Q: What surface of the target does the binder cover?

A: The target is a bacterial VRR-NUC domain-containing protein. The helical minibinder covers a strand near its N-terminus, an adjoining hydrophobic patch between helices, edged with basic residues, and a stretch near its C-terminus. All structures and outcomes here are computed, not measured, and real binding may differ.

Q: These are the sequences.

Target: MKTEYFSYDPKLWDRWKTGKLAKELKKKYPKLFDDKDLQLTVSQPSWHFIEWLRAIHYYRQGFNVLVEQYIYNPHPRKQQIVKKFVGEDGFRFLRREDKRKKTQPPDLFVYKGKEFFFAEVKRTDKLSPAQKNFFKQIEKRFKKQMIKKQVVLLQAKVCEGLVVLKN

Starting binder: SRHKYEVALRLSALVNMVAMSVDPSDEELREQKEALDQIIAGMGLPPDFASGISDLEKAADVVAEEAEKRGFSPQPPQ

The two are predicted to dock like this:
Amino acid sequence: MKTEYFSYDPKLWDRWKTGKLAKELKKKYPKLFDDKDLQLTVSQPSWHFIEWLRAIHYYRQGFNVLVEQYIYNPHPRKQQIVKKFVGEDGFRFLRREDKRKKTQPPDLFVYKGKEFFFAEVKRTDKLSPAQKNFFKQIEKRFKKQMIKKQVVLLQAKVCEGLVVLKN
Amino acid sequence: SRHKYEVALRLSALVNMVAMSVDPSDEELREQKEALDQIIAGMGLPPDFASGISDLEKAADVVAEEAEKRGFSPQPPQ
Repeated sequence: MKTEYFSYDPKLWDRWKTGKLAKELKKKYPKLFDDKDLQLTVSQPSWHFIEWLRAIHYYRQGFNVLVEQYIYNPHPRKQQIVKKFVGEDGFRFLRREDKRKKTQPPDLFVYKGKEFFFAEVKRTDKLSPAQKNFFKQIEKRFKKQMIKKQVVLLQAKVCEGLVVLKN
Repeated sequence: SRHKYEVALRLSALVNMVAMSVDPSDEELREQKEALDQIIAGMGLPPDFASGISDLEKAADVVAEEAEKRGFSPQPPQ
């Protein structure tokens, strides 16, 4: 797994926790987030912040992103997209490993053209042993197909204040 | 070095603030513009430098263009 770092201002997290920002961001990025993504964040307003932040990051770089839950039955749109890139056998592999490991695949499925990769976002948590094993199996199965050749671990850092105060 | 790390940290936070801002207030935009100016000065780039297709340069162009539309001036250096 390859680690990449990013940061955010706590004021942005404070705006997210109000529960109002996700609806505005869906309007700003209507092709990135679907109605079920919004429904999930509205029901869990203290969750999904860094997932949405990094999804927007890749989207602004010209990628498309599936934000969470992309192998599960309630999301046929997301499942069809994943199958397009990993094939039926690749999709069955993801479903099987999810059931065996009892843990979710990486938070983000990032794609563009014929290329894709998986990314997991972390704030203060460490990957569980089950997650590490699942992500290693993903790397073994899809290394030749992924543009980054590894599952990307996205580690958040807190940046207190955007402006350095002058005296 | 620590200085380069701190600039990179503020840059990433600024890029994310801009990306997740929807119709910022004048005060918010002034803060974003001031943060951008400090980052550019800390990197040793000209104040109007914009190049490449990186996240940094795209965010800088967006903030600078909107600030000019609203008539914001940079604060004088101390």

What happens with the binder mutations A35R and A59G?

A: This mutant scores below the parent sequence. In the binder's second helix, A35 rests against target L162. Arginine keeps that contact and pairs with target D9, but brings positive charge near target K11, while binder L14 and M17 lose L162. Position 59 has no lasting contact either way, though glycine may loosen the third helix. Either mutation could be responsible.

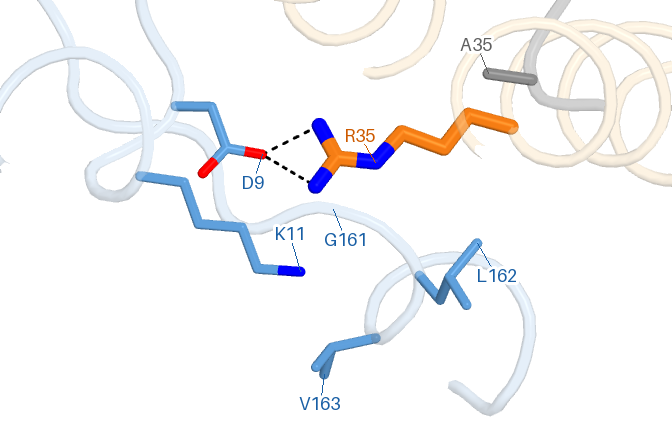
A35R beside target D9, K11 and L162, with the old side chain gray, the new one orange and target residues blue. Dashes in these pictures mark polar contacts in a single prediction; the text counts only contacts that most of the models share.

Q: What about R10M with D55E?

A: The pair scores below the parent. R10, in the first helix, lies against target C159 and V164, whereas methionine meets L162 and L165 instead. Loop position 55 only grazes the target with either acid. The shifted contacts at position 10 may be the cost, but that mutation is not isolated.

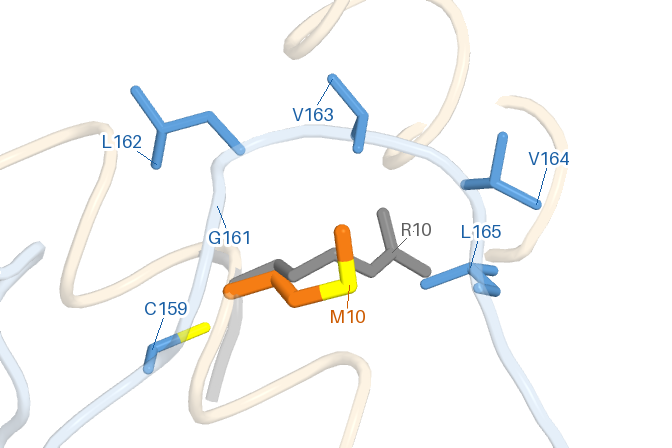
R10M with target C159, L162, V164 and L165.

Q: And R10P alone?

A: It scores far below the parent. Where arginine meets target C159 and V164, the proline mutant has no reliably predicted placement. Proline removes the long side chain and lacks a backbone amide hydrogen, so it probably disturbs the helix too.

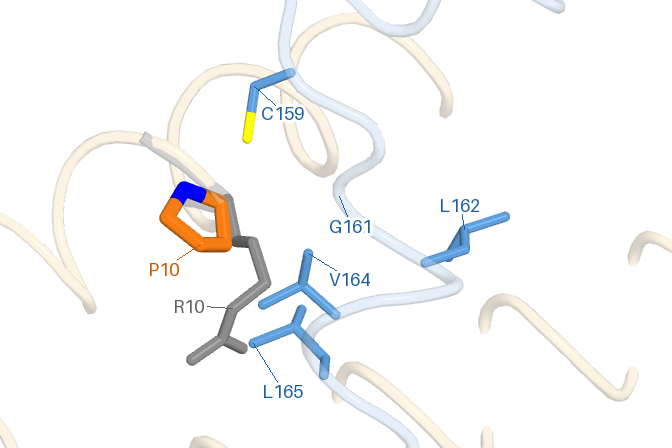
R10P near target C159, L162 and V164.

Q: How do N16D and Q75N fare?

A: Together they score far above the parent, and this mutant becomes the parent sequence. In the first helix, N16 hydrogen-bonds to the backbone of target S7 and touches L53. Aspartate gives up that bond, keeps L53 and forms a salt bridge with target R54. In the binder's tail, Q75 has no steady partner, but N75 and neighbouring P74 settle against target Y5. Binder E57 and D61 also gain salt bridges to target K28 and R60, respectively. The credit cannot be divided between the mutations.

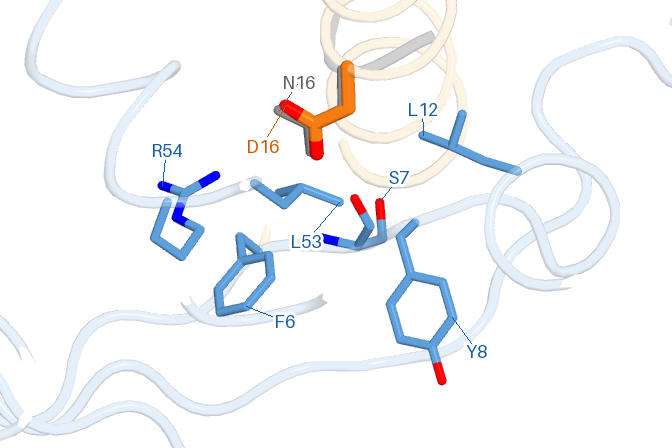
N16D among target S7, L53 and R54.

Q: What do V7L and E31A do?

A: They score below the new parent. V7, in the first helix, brushes target L165, and leucine makes no lasting contact. E31, in the second, skims target L162, while alanine skims L165. Binder N75 even gains a backbone hydrogen bond to target Y5, so the contacts leave the drop unexplained.

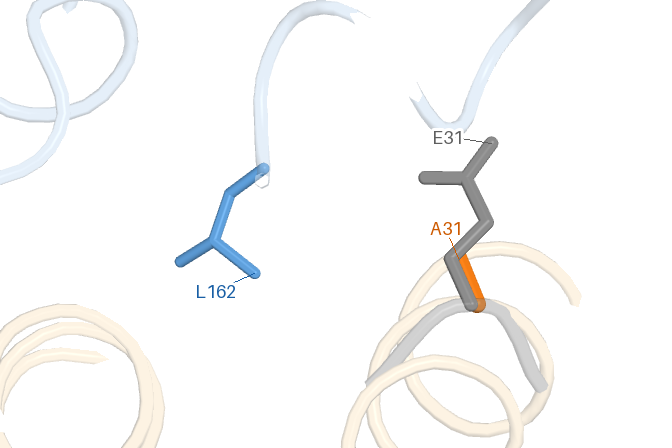
E31A near target L162.

Q: What follows from Y5H with R10E?

A: The result is a score far below the parent's. In the parent's first helix, Y5 lies against target K157, and R10 against target C159 and L165. The mutant cannot be placed with confidence. Charge reversal at position 10 is a plausible cause, though the histidine may contribute.

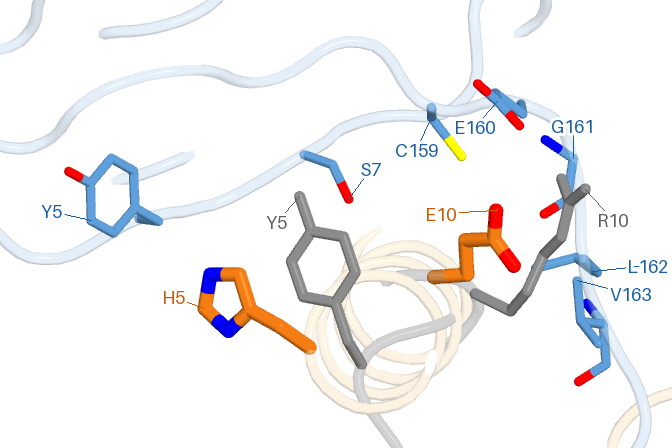
R10E and Y5H with target Y5, S7, C159 and L162.

Q: How does V15D compare?

A: It scores far below the parent. V15, in the first helix, only brushes target R60. Aspartate forms no salt bridge there, or any steady contact, and binder L9 loses target C159. The contacts explain little of so large a drop; a charge replacing a hydrophobic side chain may unsettle the binder's own fold.

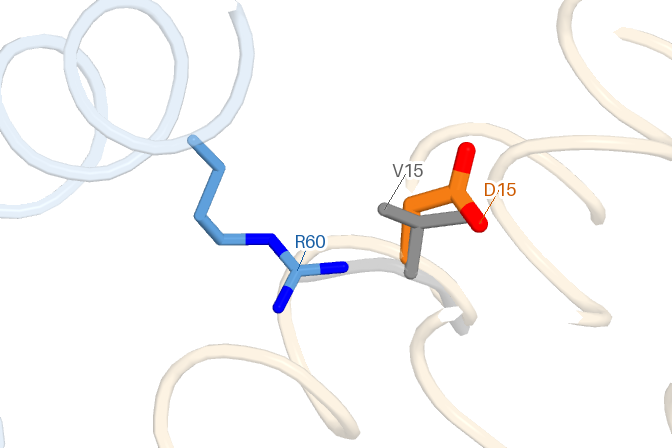
V15D near target R60.

Q: What about R10N?

A: This mutant also scores far below the parent. Arginine reaches target C159 and L165, but with asparagine the prediction finds no dependable arrangement. Every replacement tried here is shorter and loses the positive charge, so reach, charge or both may matter.

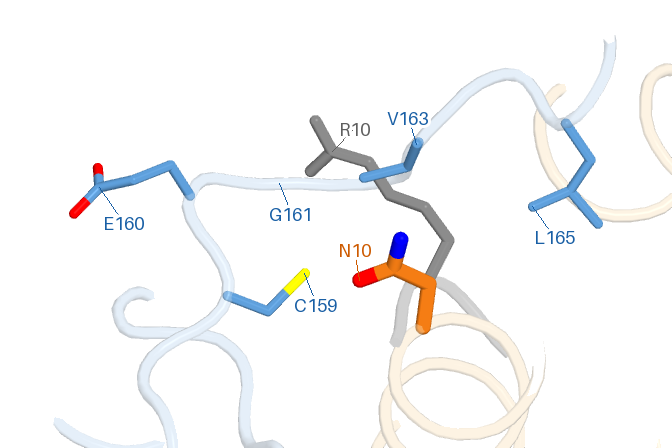
R10N near target C159, V163 and L165.

Q: And A19L?

A: Leucine scores below alanine. Near the end of the first helix, A19 touches target R60 and hydrogen-bonds through its backbone to target K28 and Y29. Leucine keeps all this and adds target I56, but binder L9 loses C159 as L14 gains L162. The extra bulk may nudge the helix out of position.

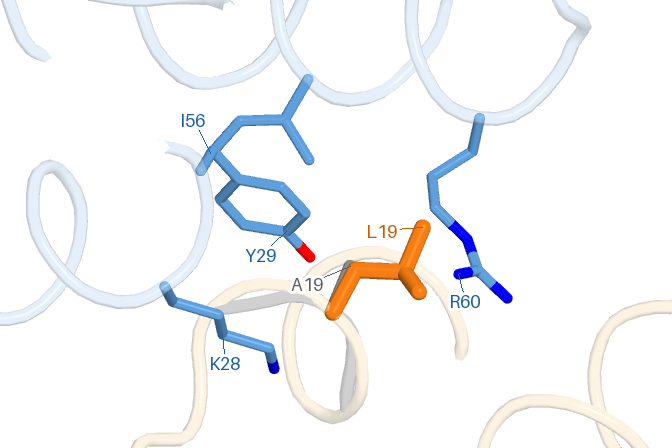
A19L among target K28, Y29, I56 and R60.

Q: What happens with A13V and M20L?

A: The mutant scores far below the parent. Both sit in the first helix. A13 fits against target S7, Y8 and C159; valine adds L162 but loses the backbone hydrogen bond to S7. M20 reaches among target L12, W16, L25, F49, L53 and I56, and leucine loses the aromatics W16 and F49. Branched side chains may fit both sites poorly, though their effects are not separated.

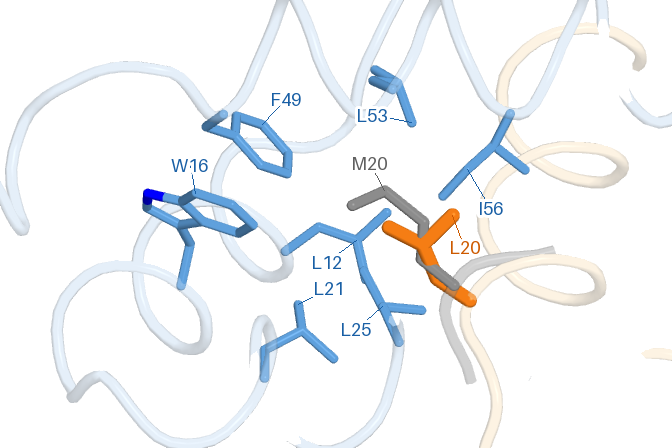
M20L among target L12, W16, L25, F49, L53 and I56.

Q: And L9N with A13T?

A: These score far below the parent. L9, in the first helix, lies against target S7, K157 and C159; asparagine retains only a hydrogen bond to S7. Threonine, like valine, loses position 13's backbone bond to S7, while touching target D9 and L162. Binder S12 loses its own bond to S7, and the tail leaves target Y5. The hold along the target's strand appears to loosen.

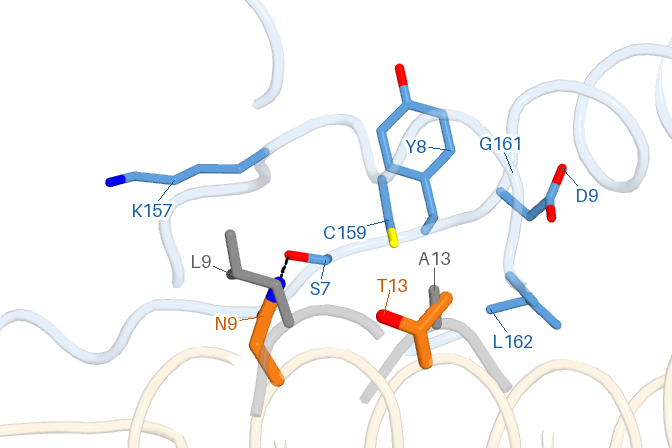
A13T and L9N with target S7, Y8, D9, K157 and C159.

Q: What does D16S do?

A: It scores above the parent and is carried forward as the parent sequence. Serine gives up the salt bridge to target R54, keeps L53, hydrogen-bonds to the S7 backbone and touches Y8. Binder M20 also gains target W52. A small hydroxyl side chain seems to fit beside the strand better than a carboxylate.

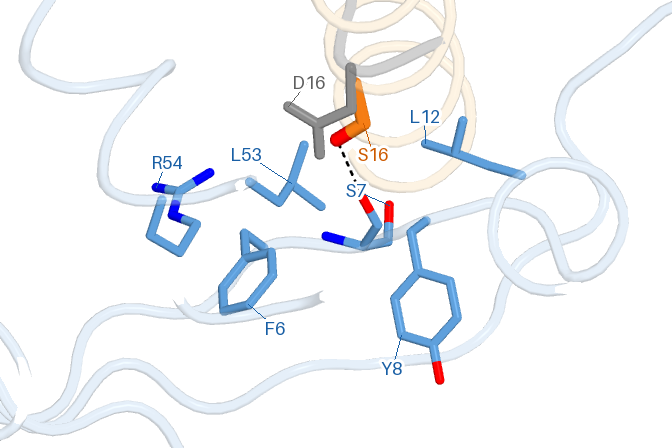
D16S among target S7, Y8, L53 and R54.

Q: How about Y5Q and E57Q?

A: The combination scores below the parent. Binder Y5 only grazes target K157, and glutamine has no steady partner. E57, in the third helix, forms salt bridges with target K28 and R60; neutral glutamine merely touches R60. Lost charge pairing is the likelier explanation, although it is not isolated.

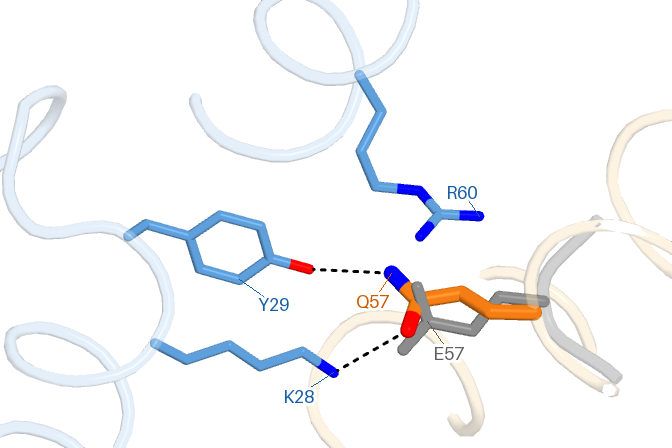
E57Q beside target K28, Y29 and R60.

Q: What comes of A13P with S16G?

A: That mutant scores far below the parent, and its position on the target is uncertain. In the parent, binder A13 and S16 both hydrogen-bond to target S7 and touch Y8. Proline and glycine each tend to destabilize helices, and glycine also removes the hydroxyl, so either could disrupt this region.

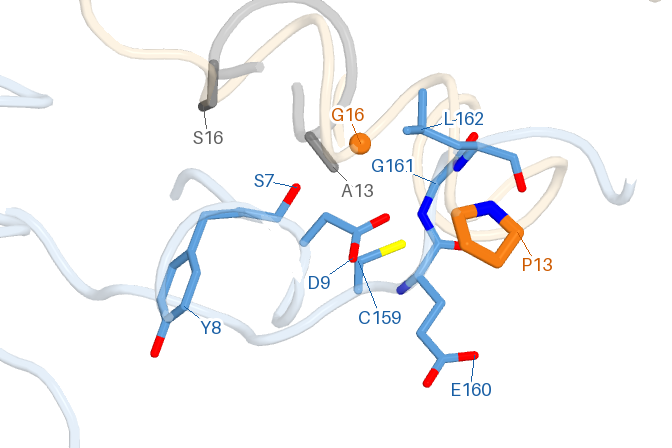
A13P and S16G, laid onto the parent's pose, near target S7, Y8 and C159.

Q: And A19Y with M20V?

A: They score below the parent. Tyrosine keeps position 19's backbone bonds and its contact with target R60, adding I56 and H57. Valine keeps only target L12 and L25, losing methionine's reach to F49, W52, L53 and I56. An underfilled hydrophobic patch may be the cost, and bulk at position 19 may add to it.

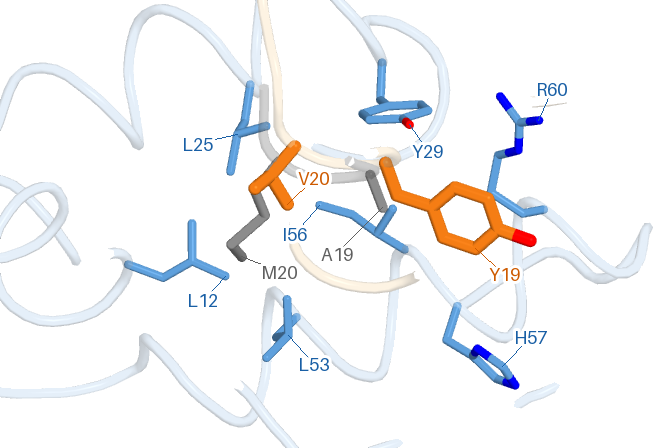
M20V and A19Y with target L12, L25, L53, I56, H57 and R60.

Q: What about L9Y and S16N?

A: This pair scores far below the parent. Tyrosine preserves leucine's contacts with target S7, K157 and C159 and adds target Y5. Asparagine keeps the S7 backbone bond and L53 but loses Y8, while binder M20 loses target W52. The larger side chains may hold the helix away from the strand, but these modest contact changes do not fully explain the drop.

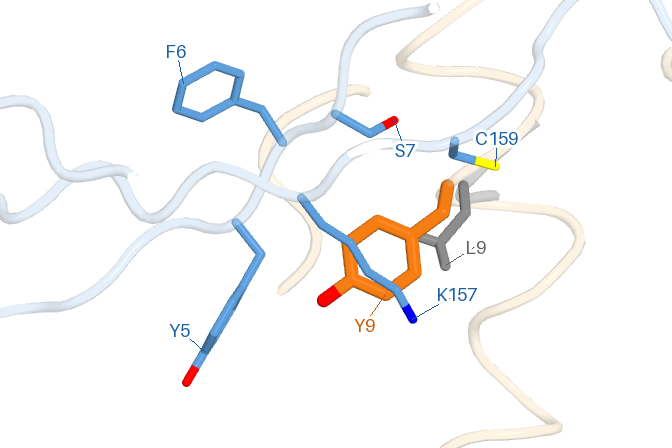
L9Y with target Y5, S7, K157 and C159.

Q: Which design is best overall?

A: The parent sequence carrying N16S and Q75N relative to the start. It scores far above the starting binder, with a confidently predicted interface.

Its sequence is: SRHKYEVALRLSALVSMVAMSVDPSDEELREQKEALDQIIAGMGLPPDFASGISDLEKAADVVAEEAEKRGFSPNPPQ

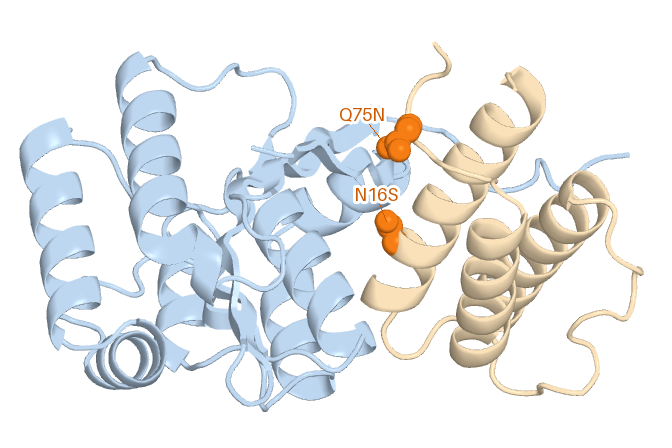
The whole final complex, with the target pale blue, the binder pale orange and the side chains that differ from the start as orange spheres.

Q: What does this target want from a binder?

A: The predictions favor a first helix lying close along target S7 and Y8, with hydrogen bonds from binder positions 9, 12, 13 and 16. They favor leucine at 9, alanine at 13 and a small polar serine at 16. Flexible methionine at 20 reaches into the hydrophobic patch, beside a small alanine at 19 whose backbone bonds to target K28 and Y29. Binder E57 and D61 complement the basic edge at target K28 and R60, and the tail around N75 covers target Y5. R10 and V15 are best kept, though neither is a main contact in the best design.

The predictions disfavor proline in the first helix, aspartate at 15 and extra bulk at 19. From paired mutations, and so less certainly, they also disfavor branched residues at 13 or 20, asparagine or tyrosine at 9, arginine at 35 and loss of the charge at 57.